Editing an antibody against an AlpA family transcriptional regulator

The target is an AlpA family transcriptional regulator, a small protein from Pseudomonadota bacteria. The site is a largely polar, arginine-rich surface made of helices, a short connecting loop and the C-terminal tail. The binder is an antibody Fv with a heavy and a light chain.

Target sequence: MHSAVYLSDTAIAQRFQVSRATVWRWTRSVAFPKPIKLSVGCTRWRLADIEAWEQTRNTPGRRR

Starting antibody: VH: EVKLDETGGGLVQPGRPMKLSCVASGFDFLDYLMNWVRQSPEKGLEWVAQIHSEEDGSETYYSDSVKGRFTISRDDSKSSVYLQMNNLRVEDMGIYYCTGIQFPDAYWGQGTSVTVSS VL: DVVMTQTPLSLPVSLGDQASISCRSSQSLVLSDGNINLRWYLQKPGQSPKVLIYKVSNRYSGVPDRFSGSGSGTDFTLKISRVEAEDLGVYFCSQSRNHLITFGGGTKLEIK

Predicted complex (target, then binder):
Amino acid sequence: MHSAVYLSDTAIAQRFQVSRATVWRWTRSVAFPKPIKLSVGCTRWRLADIEAWEQTRNTPGRRR
Amino acid sequence: EVKLDETGGGLVQPGRPMKLSCVASGFDFLDYLMNWVRQSPEKGLEWVAQIHSEEDGSETYYSDSVKGRFTISRDDSKSSVYLQMNNLRVEDMGIYYCTGIQFPDAYWGQGTSVTVSS
Amino acid sequence: DVVMTQTPLSLPVSLGDQASISCRSSQSLVLSDGNINLRWYLQKPGQSPKVLIYKVSNRYSGVPDRFSGSGSGTDFTLKISRVEAEDLGVYFCSQSRNHLITFGGGTKLEIK
């Protein structure tokens, strides 16, 4: 199987050094990538989508 | 302009308590993990404690060297972070910095000095 | 715990020299998503640390391009291509994983 990397809310929180609550707050915004449901109780984000979003962030201290 | 203003340091005797405060401005405080980091000549920079937002239940983490003696807290309505330090020891002395972290940002205040001496 | 070891402890230079500072970790810093949360800071005299480099090699906003970071796994390097007076101070590396933050011992960049 050719891998697609999926991240949990915890992995995203660790990546950006924010709380899990912040990750879910970001998910409610239009700009942040929407998660996918891989199975019941398993909600994940594609790494490629997160990397693309990361590149679009602009202003230090006011990132959203 | 990002600003983190620590207060509350000073001279304290071993075994006594002290409380540090930090007021933040110029960034979206709710989105940042808040930390205390201390600096001493002997140990250099040492992470002390971390606190998550009130929305995430104010989850806290402590270094082993302070666990059980120090308590980090935050008041998101005042953009403030606190460090209650109980039973202070000589090895706790140093400059204490309030830091706000959200990758790639890592903001530091100017620090407040804590001297533990009899 | 992850131990960060910096060398050298002191690096005397002349202005205009190239400088190179090493940071080594006791274990791999590669996270499950392939990311490495390694930062470099400069602490100028009388000031708090300020971010220079994040994620091994990315310059923070406003940092001159004479600063560059490199490395992977356990071995990381900060280079300054032409040292200027405002570059003097103490350089620290740091890593973060699982809420734990650890710092290198520092490298003092100073004039010969």

All structures and binding effects described here are predicted by computation, and none has been measured in a laboratory. Residues are numbered sequentially along each chain, not by an antibody numbering scheme. Antibody residues are labelled heavy or light, and each round is compared with the current lead, the best design up to that point.

In the starting model, the first and second heavy loops bring acidic side chains to target R25, while the third reaches from target F16 to R57 and the tail. The light chain meets target Q14, R15, Q17 and E54.

Round 1 tries heavy D105->N / light Y60->S, and predicted affinity stays about the same. Heavy D105 forms a salt bridge with target R63, hydrogen bonds to the backbone of target G61 and rests against target P60. The neutral asparagine only grazes target R62, and light position 60 trades one marginal contact for another. Light S61 gains a backbone hydrogen bond to target N58, so either the tail contacts matter little or such gains offset their loss. The starting design remains the current lead.

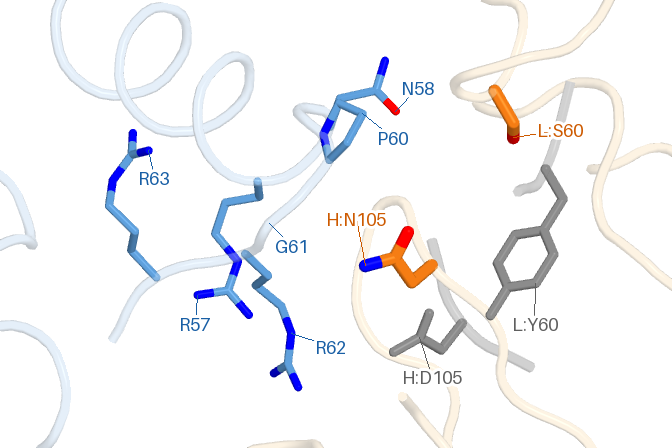
Heavy D105->N / light Y60->S near target N58, P60, G61, R62 and R63, with old side chains in gray, new ones in orange and target residues in blue. These views use one predicted model apiece and draw its polar contacts as dashes; the discussion ignores those that don't recur across predictions.

In round 2, light Y60->T is predicted to be harmless but brings no advantage, and it is not kept. The tyrosine brushes target P60, and the threonine brushes target N58. Hydrogen bonds come and go elsewhere, but this position appears too peripheral for the swap to matter.

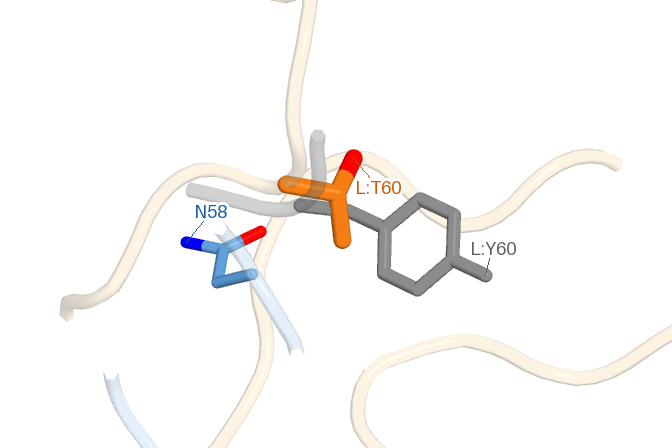
Light Y60->T beside target N58, with the old binder laid onto the new pose.

Round 3 makes heavy H52->D / heavy E55->D, with no clear predicted gain or loss. Heavy position 52 loses touch with target S19. The shorter acid at heavy 55 gives up target A21 and R28 but holds its salt bridge with target R25, which may be the more useful contact. The current lead is unchanged.

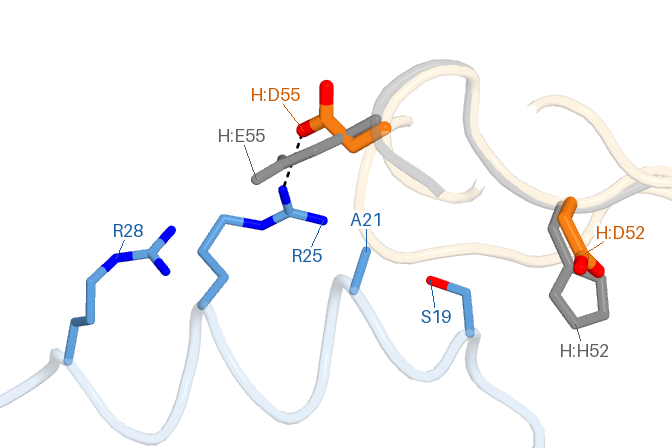
Heavy H52->D / heavy E55->D with target S19, A21, R25 and R28.

Round 4, heavy G26->S / light S96->R, performs about as well as the current lead in silico. Heavy position 26 loses only faint contacts with the target's tail. Light S96 hydrogen bonds to target Q17, whereas the bulkier arginine simply lies against it. The pose shifts, exchanging some contacts for others, and neither edit is retained.

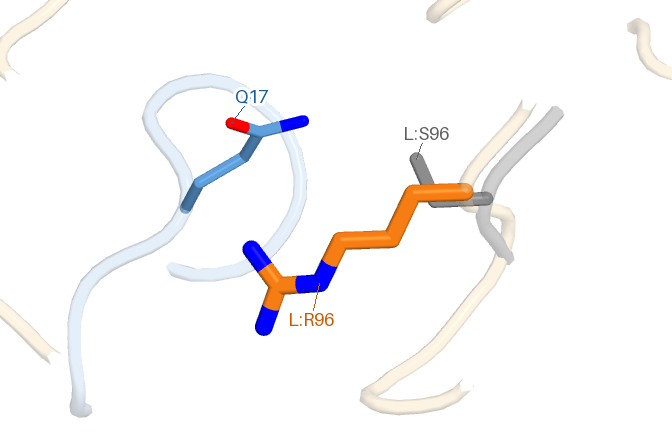
Light S96->R next to target Q17.

Round 5 introduces heavy F103->Q, and predicted affinity increases. This residue in the third heavy loop uses its backbone to hydrogen bond with target F16 and R57. Glutamine preserves those bonds and the packing against target F16, while dropping the phenylalanine's contact with target E54. A flexible amide plausibly suits this charged neighborhood better than an aromatic ring. Elsewhere, heavy D31 gains a hydrogen bond to target W26, and light L31 and N37 settle against target Q14 and Q17, respectively. This design becomes the current lead.

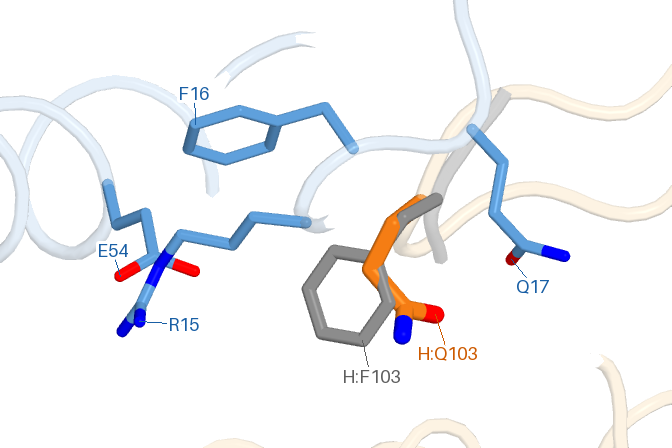
Heavy F103->Q among target R15, F16, Q17 and E54.

Heavy I101->V, in round 6, leaves predicted affinity essentially unchanged. Both branched side chains sit against target Q17, so the extra carbon of isoleucine seems to add little. The current lead keeps its isoleucine.

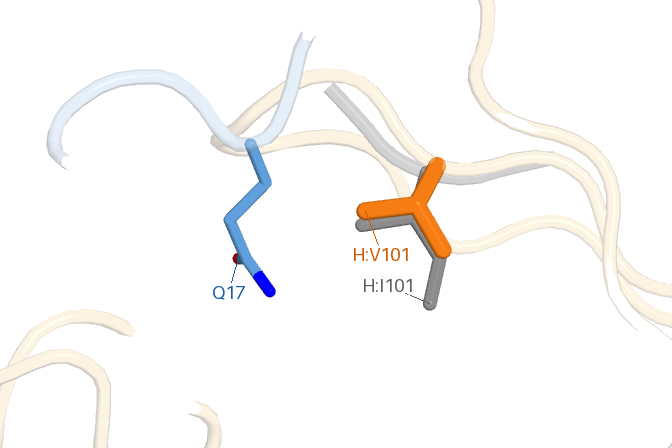
Heavy I101->V beside target Q17.

Round 7 tests light N35->S and yields a large predicted gain. The asparagine, in the first light loop, presses against target R15, which the smaller serine hardly reaches. The new contacts appear on the other chain: heavy Q103 now hydrogen bonds to target E54 and N58 through its side chain, and to target Q17 through its backbone. Trimming the light residue may let the third heavy loop seat more favorably, so an edit can help without adding a contact of its own. It joins heavy F103->Q in the current lead.

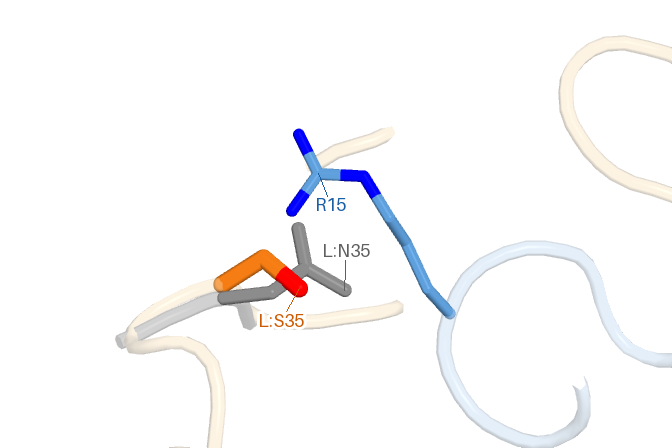
Light N35->S next to target R15.

Round 8 applies heavy Q103->F, which is predicted to impair binding severely. The restored ring lies against target F16 and E54, but it cannot make the amide's hydrogen bonds to target E54 and N58, and the backbone bonds at this position disappear too. Light S35 therefore seems unable to sustain the design's advantage without heavy Q103, which stays.

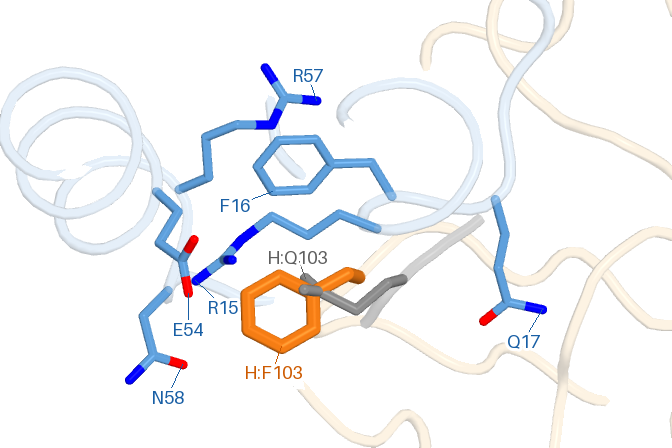
Heavy Q103->F with target F16, Q17, E54, R57 and N58.

With heavy Q103->K in round 9, predicted affinity decreases sharply. Lysine might be expected to pair with target E54, but in the model it lies by target R15, bonding to its backbone and bringing like charges together. The bonds to target E54, R57 and N58 are lost. A long polar side chain is apparently not enough here, and the neutral amide, which can both donate and accept hydrogen bonds, is retained.

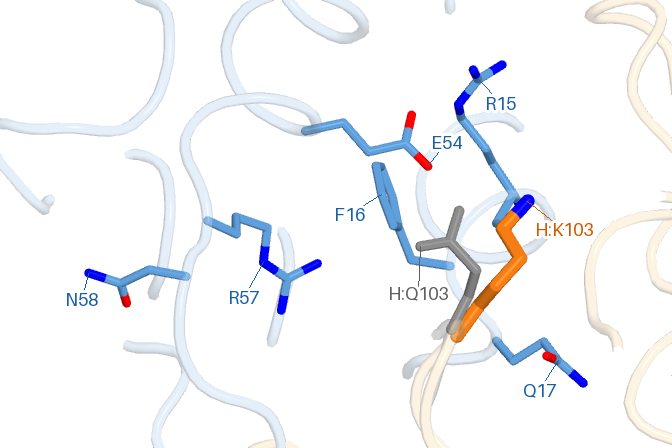
Heavy Q103->K with target R15, F16, E54, R57 and N58.

Round 10 moves along the loop to heavy P104->L, and the result is a large predicted loss. Proline rests against target N58 and R63, while leucine contacts target R57 instead. Neighboring heavy Q103 loses its backbone hydrogen bonds to target Q17 and R57. Because proline restricts the backbone, it probably holds the loop in the shape those bonds require. The edit is dropped.

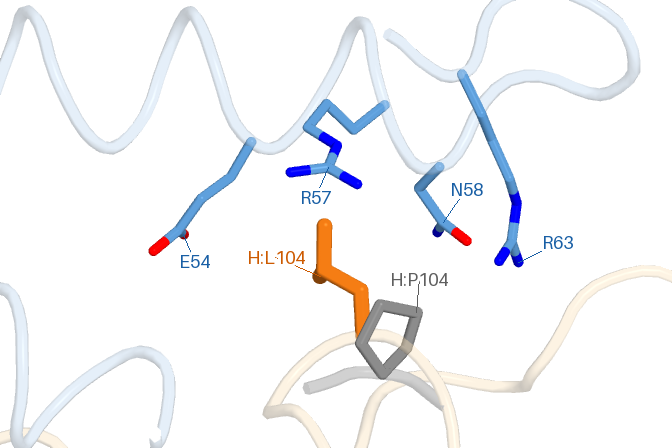
Heavy P104->L among target E54, R57, N58 and R63.

Round 11 combines light N37->Y / light Y60->Q, and the pair underperforms badly in silico. Light N37 hydrogen bonds to the backbone of target Q14 and R15, while light Y60 only skims target R63. The edited antibody cannot be placed reliably on the target, so its contacts are unknown. A bulky ring replacing the closely bonded asparagine is the likelier cause, though the edits are not tested apart. Neither is kept.

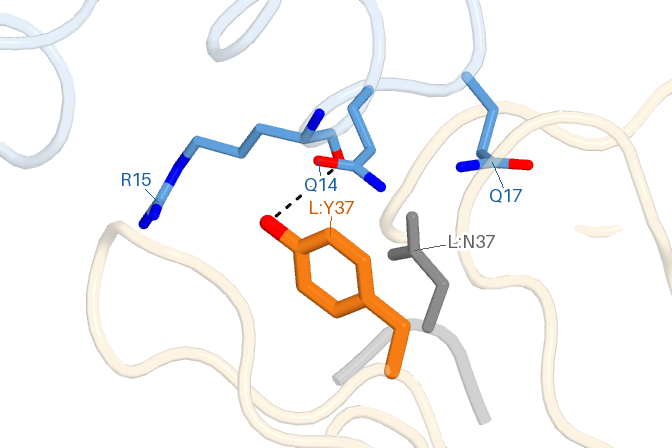
Light N37->Y with target Q14, R15 and Q17.

In round 12, heavy Q103->F / light S61->Y is predicted to be harmful. The light tyrosine makes fuller contact than the serine, lying against target N58 and P60 and bonding to the former through its backbone. However, phenylalanine again removes the hydrogen bonds at heavy 103. The loss is milder than in round 8, which suggests that the tyrosine compensates in part, but the current lead stands.

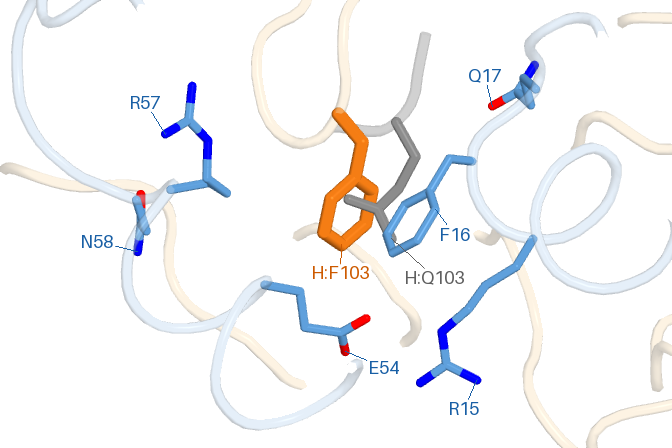
Heavy Q103->F near target F16, Q17, E54, R57 and N58.

Round 13 brings light Y54->L / light S61->F and a predicted loss. Light Y54, a framework residue, hydrogen bonds to target N58, and light S61 grazes target P60. Neither hydrophobic replacement holds a lasting contact, and heavy Q103 loses its bonds to target Q17 and E54. New heavy chain contacts with the target's tail do not appear to make up for this, and both edits are set aside.

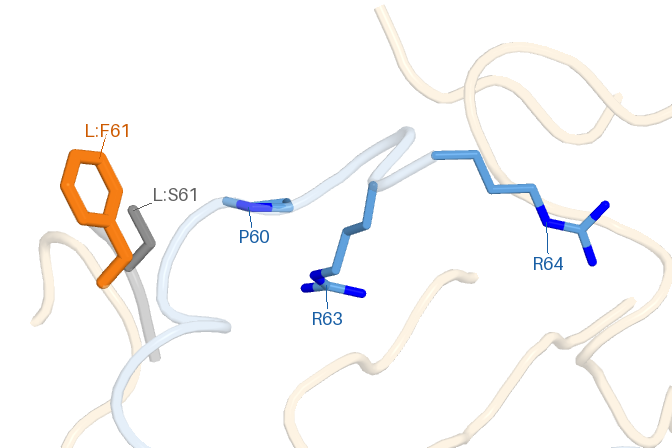
Light S61->F near target P60, R63 and R64.

Round 14 makes the single edit light Y54->S, which underperforms in silico. Serine has a hydroxyl too, but is presumably too short to reach target N58. Heavy Q103 also loses bonds to target Q17, E54 and R57. As in round 13, replacing this tyrosine coincides with disruption on the other chain, suggesting that it supports the third heavy loop's fit. The tyrosine stays.

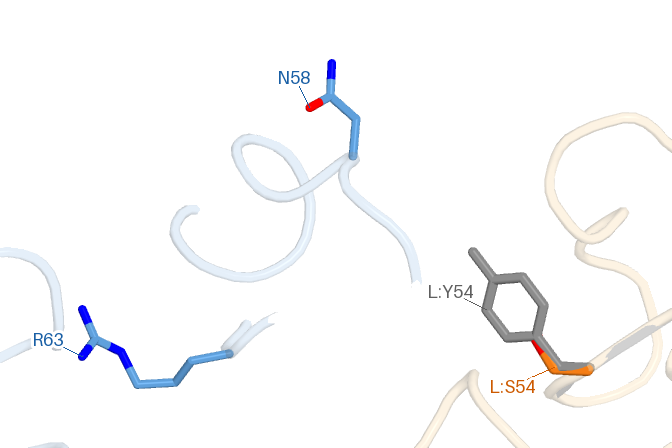
Light Y54->S with target N58 and R63.

Light D33->M / light Y54->F, in round 15, is predicted to be very harmful. Methionine keeps the aspartate's contact with target L7 but cannot form its salt bridge with target R15. Phenylalanine keeps the tyrosine's ring but lacks the hydroxyl to bond with target N58, and heavy Q103 and P104 lose hold of that residue as well. Each edit removes a polar interaction, and their shares of the loss cannot be separated. Both are discarded.

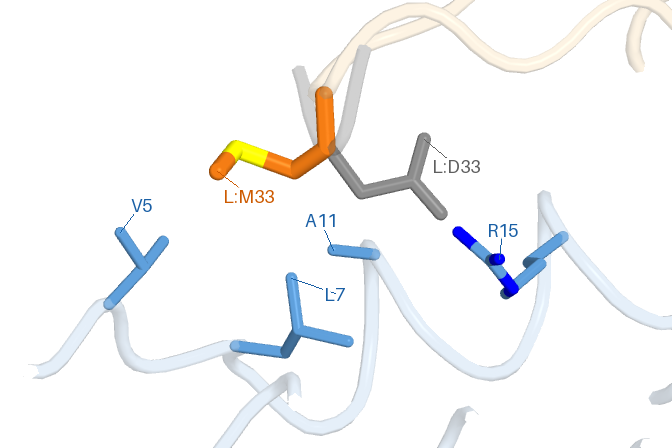
Light D33->M among target V5, L7, A11 and R15.

Round 16 tries heavy E55->D / heavy D56->N, which is predicted to improve binding. As in round 3, heavy D55 keeps the salt bridge with target R25 and lets go of target A21 and R28. Heavy N56 still lies against target S19 and A21, and adds hydrogen bonds to the backbone of target R20 and A21. Nearby, heavy H52 gains a hydrogen bond to target S19. The contacts point toward the asparagine, though neither edit is tested alone. Both enter the current lead.

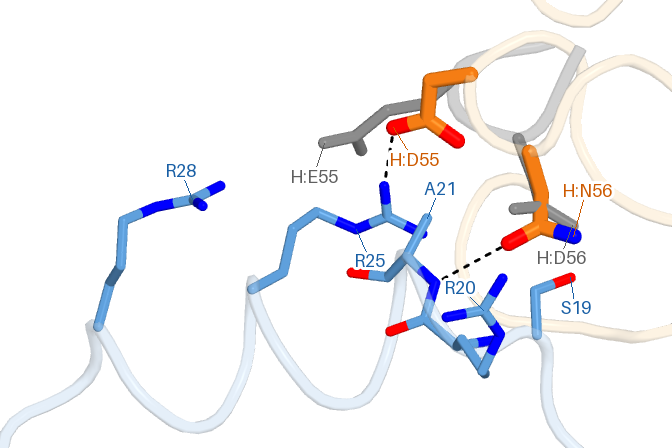
Heavy E55->D / heavy D56->N with target S19, R20, A21, R25 and R28.

In round 17, heavy H52->R / heavy Q103->F produces a large predicted loss. Arginine finds no stable contact to replace the histidine's bond with target S19, and heavy N56 comes away from target A21. Phenylalanine keeps the backbone bonds this time but lacks the side-chain bonds to target E54, R57 and N58. Round 8 suggests that this edit could account for much of the loss, leaving the arginine's share uncertain. Neither is adopted.

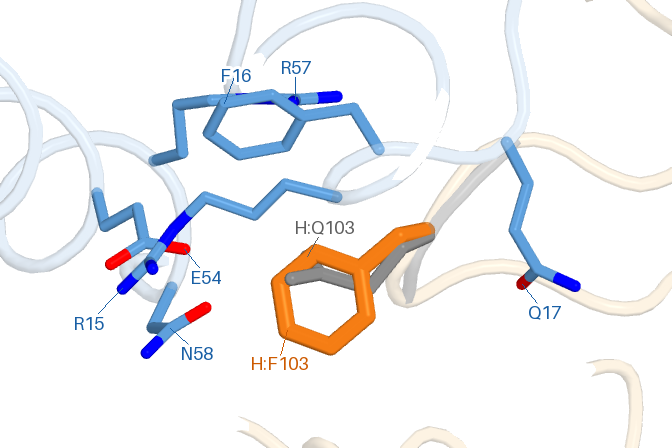
Heavy Q103->F beside target F16, E54, R57 and N58.

The best design overall is the one from round 16, carrying heavy E55->D / heavy D56->N / heavy F103->Q / light N35->S. It outperforms the starting antibody in silico by a wide margin, and its interface is modelled with confidence.

Final antibody: VH: EVKLDETGGGLVQPGRPMKLSCVASGFDFLDYLMNWVRQSPEKGLEWVAQIHSEDNGSETYYSDSVKGRFTISRDDSKSSVYLQMNNLRVEDMGIYYCTGIQQPDAYWGQGTSVTVSS VL: DVVMTQTPLSLPVSLGDQASISCRSSQSLVLSDGSINLRWYLQKPGQSPKVLIYKVSNRYSGVPDRFSGSGSGTDFTLKISRVEAEDLGVYFCSQSRNHLITFGGGTKLEIK

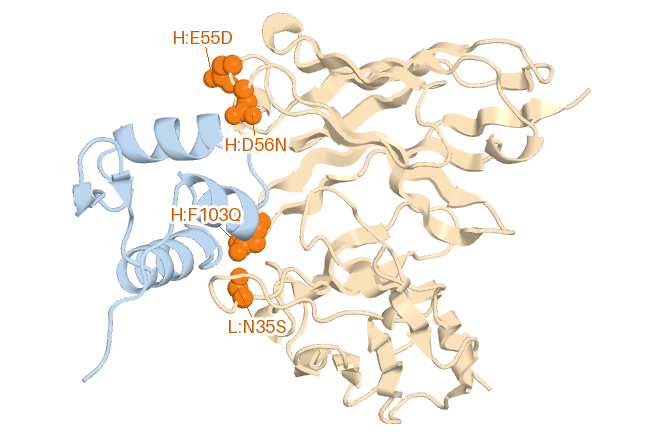
The whole final complex, with the target in pale blue, the antibody in pale orange and side chains that differ from the start as orange spheres.

Against this target, the predictions favor well-placed polar groups over added bulk. At the center they favor glutamine at heavy 103, bonding to target E54, R57 and N58 while its backbone pairs with target F16. That arrangement appears to be supported by proline at heavy 104, tyrosine at light 54 and a small serine at light 35. Around target S19 to R25, the favored combination is histidine at heavy 52, aspartate at heavy 55 and asparagine at heavy 56. Near target Q14 and R15, aspartate at light 33 and asparagine at light 37 look worth keeping, although the evidence for both patches comes from paired edits.

There is some modelled freedom at light 60 and 96 and at heavy 101 and 105, and contacts with the target's tail seem to count for less. The predictions argue against phenylalanine or lysine at heavy 103, leucine in place of the neighboring proline, and replacements that give up the light chain's polar contacts with target R15 and N58.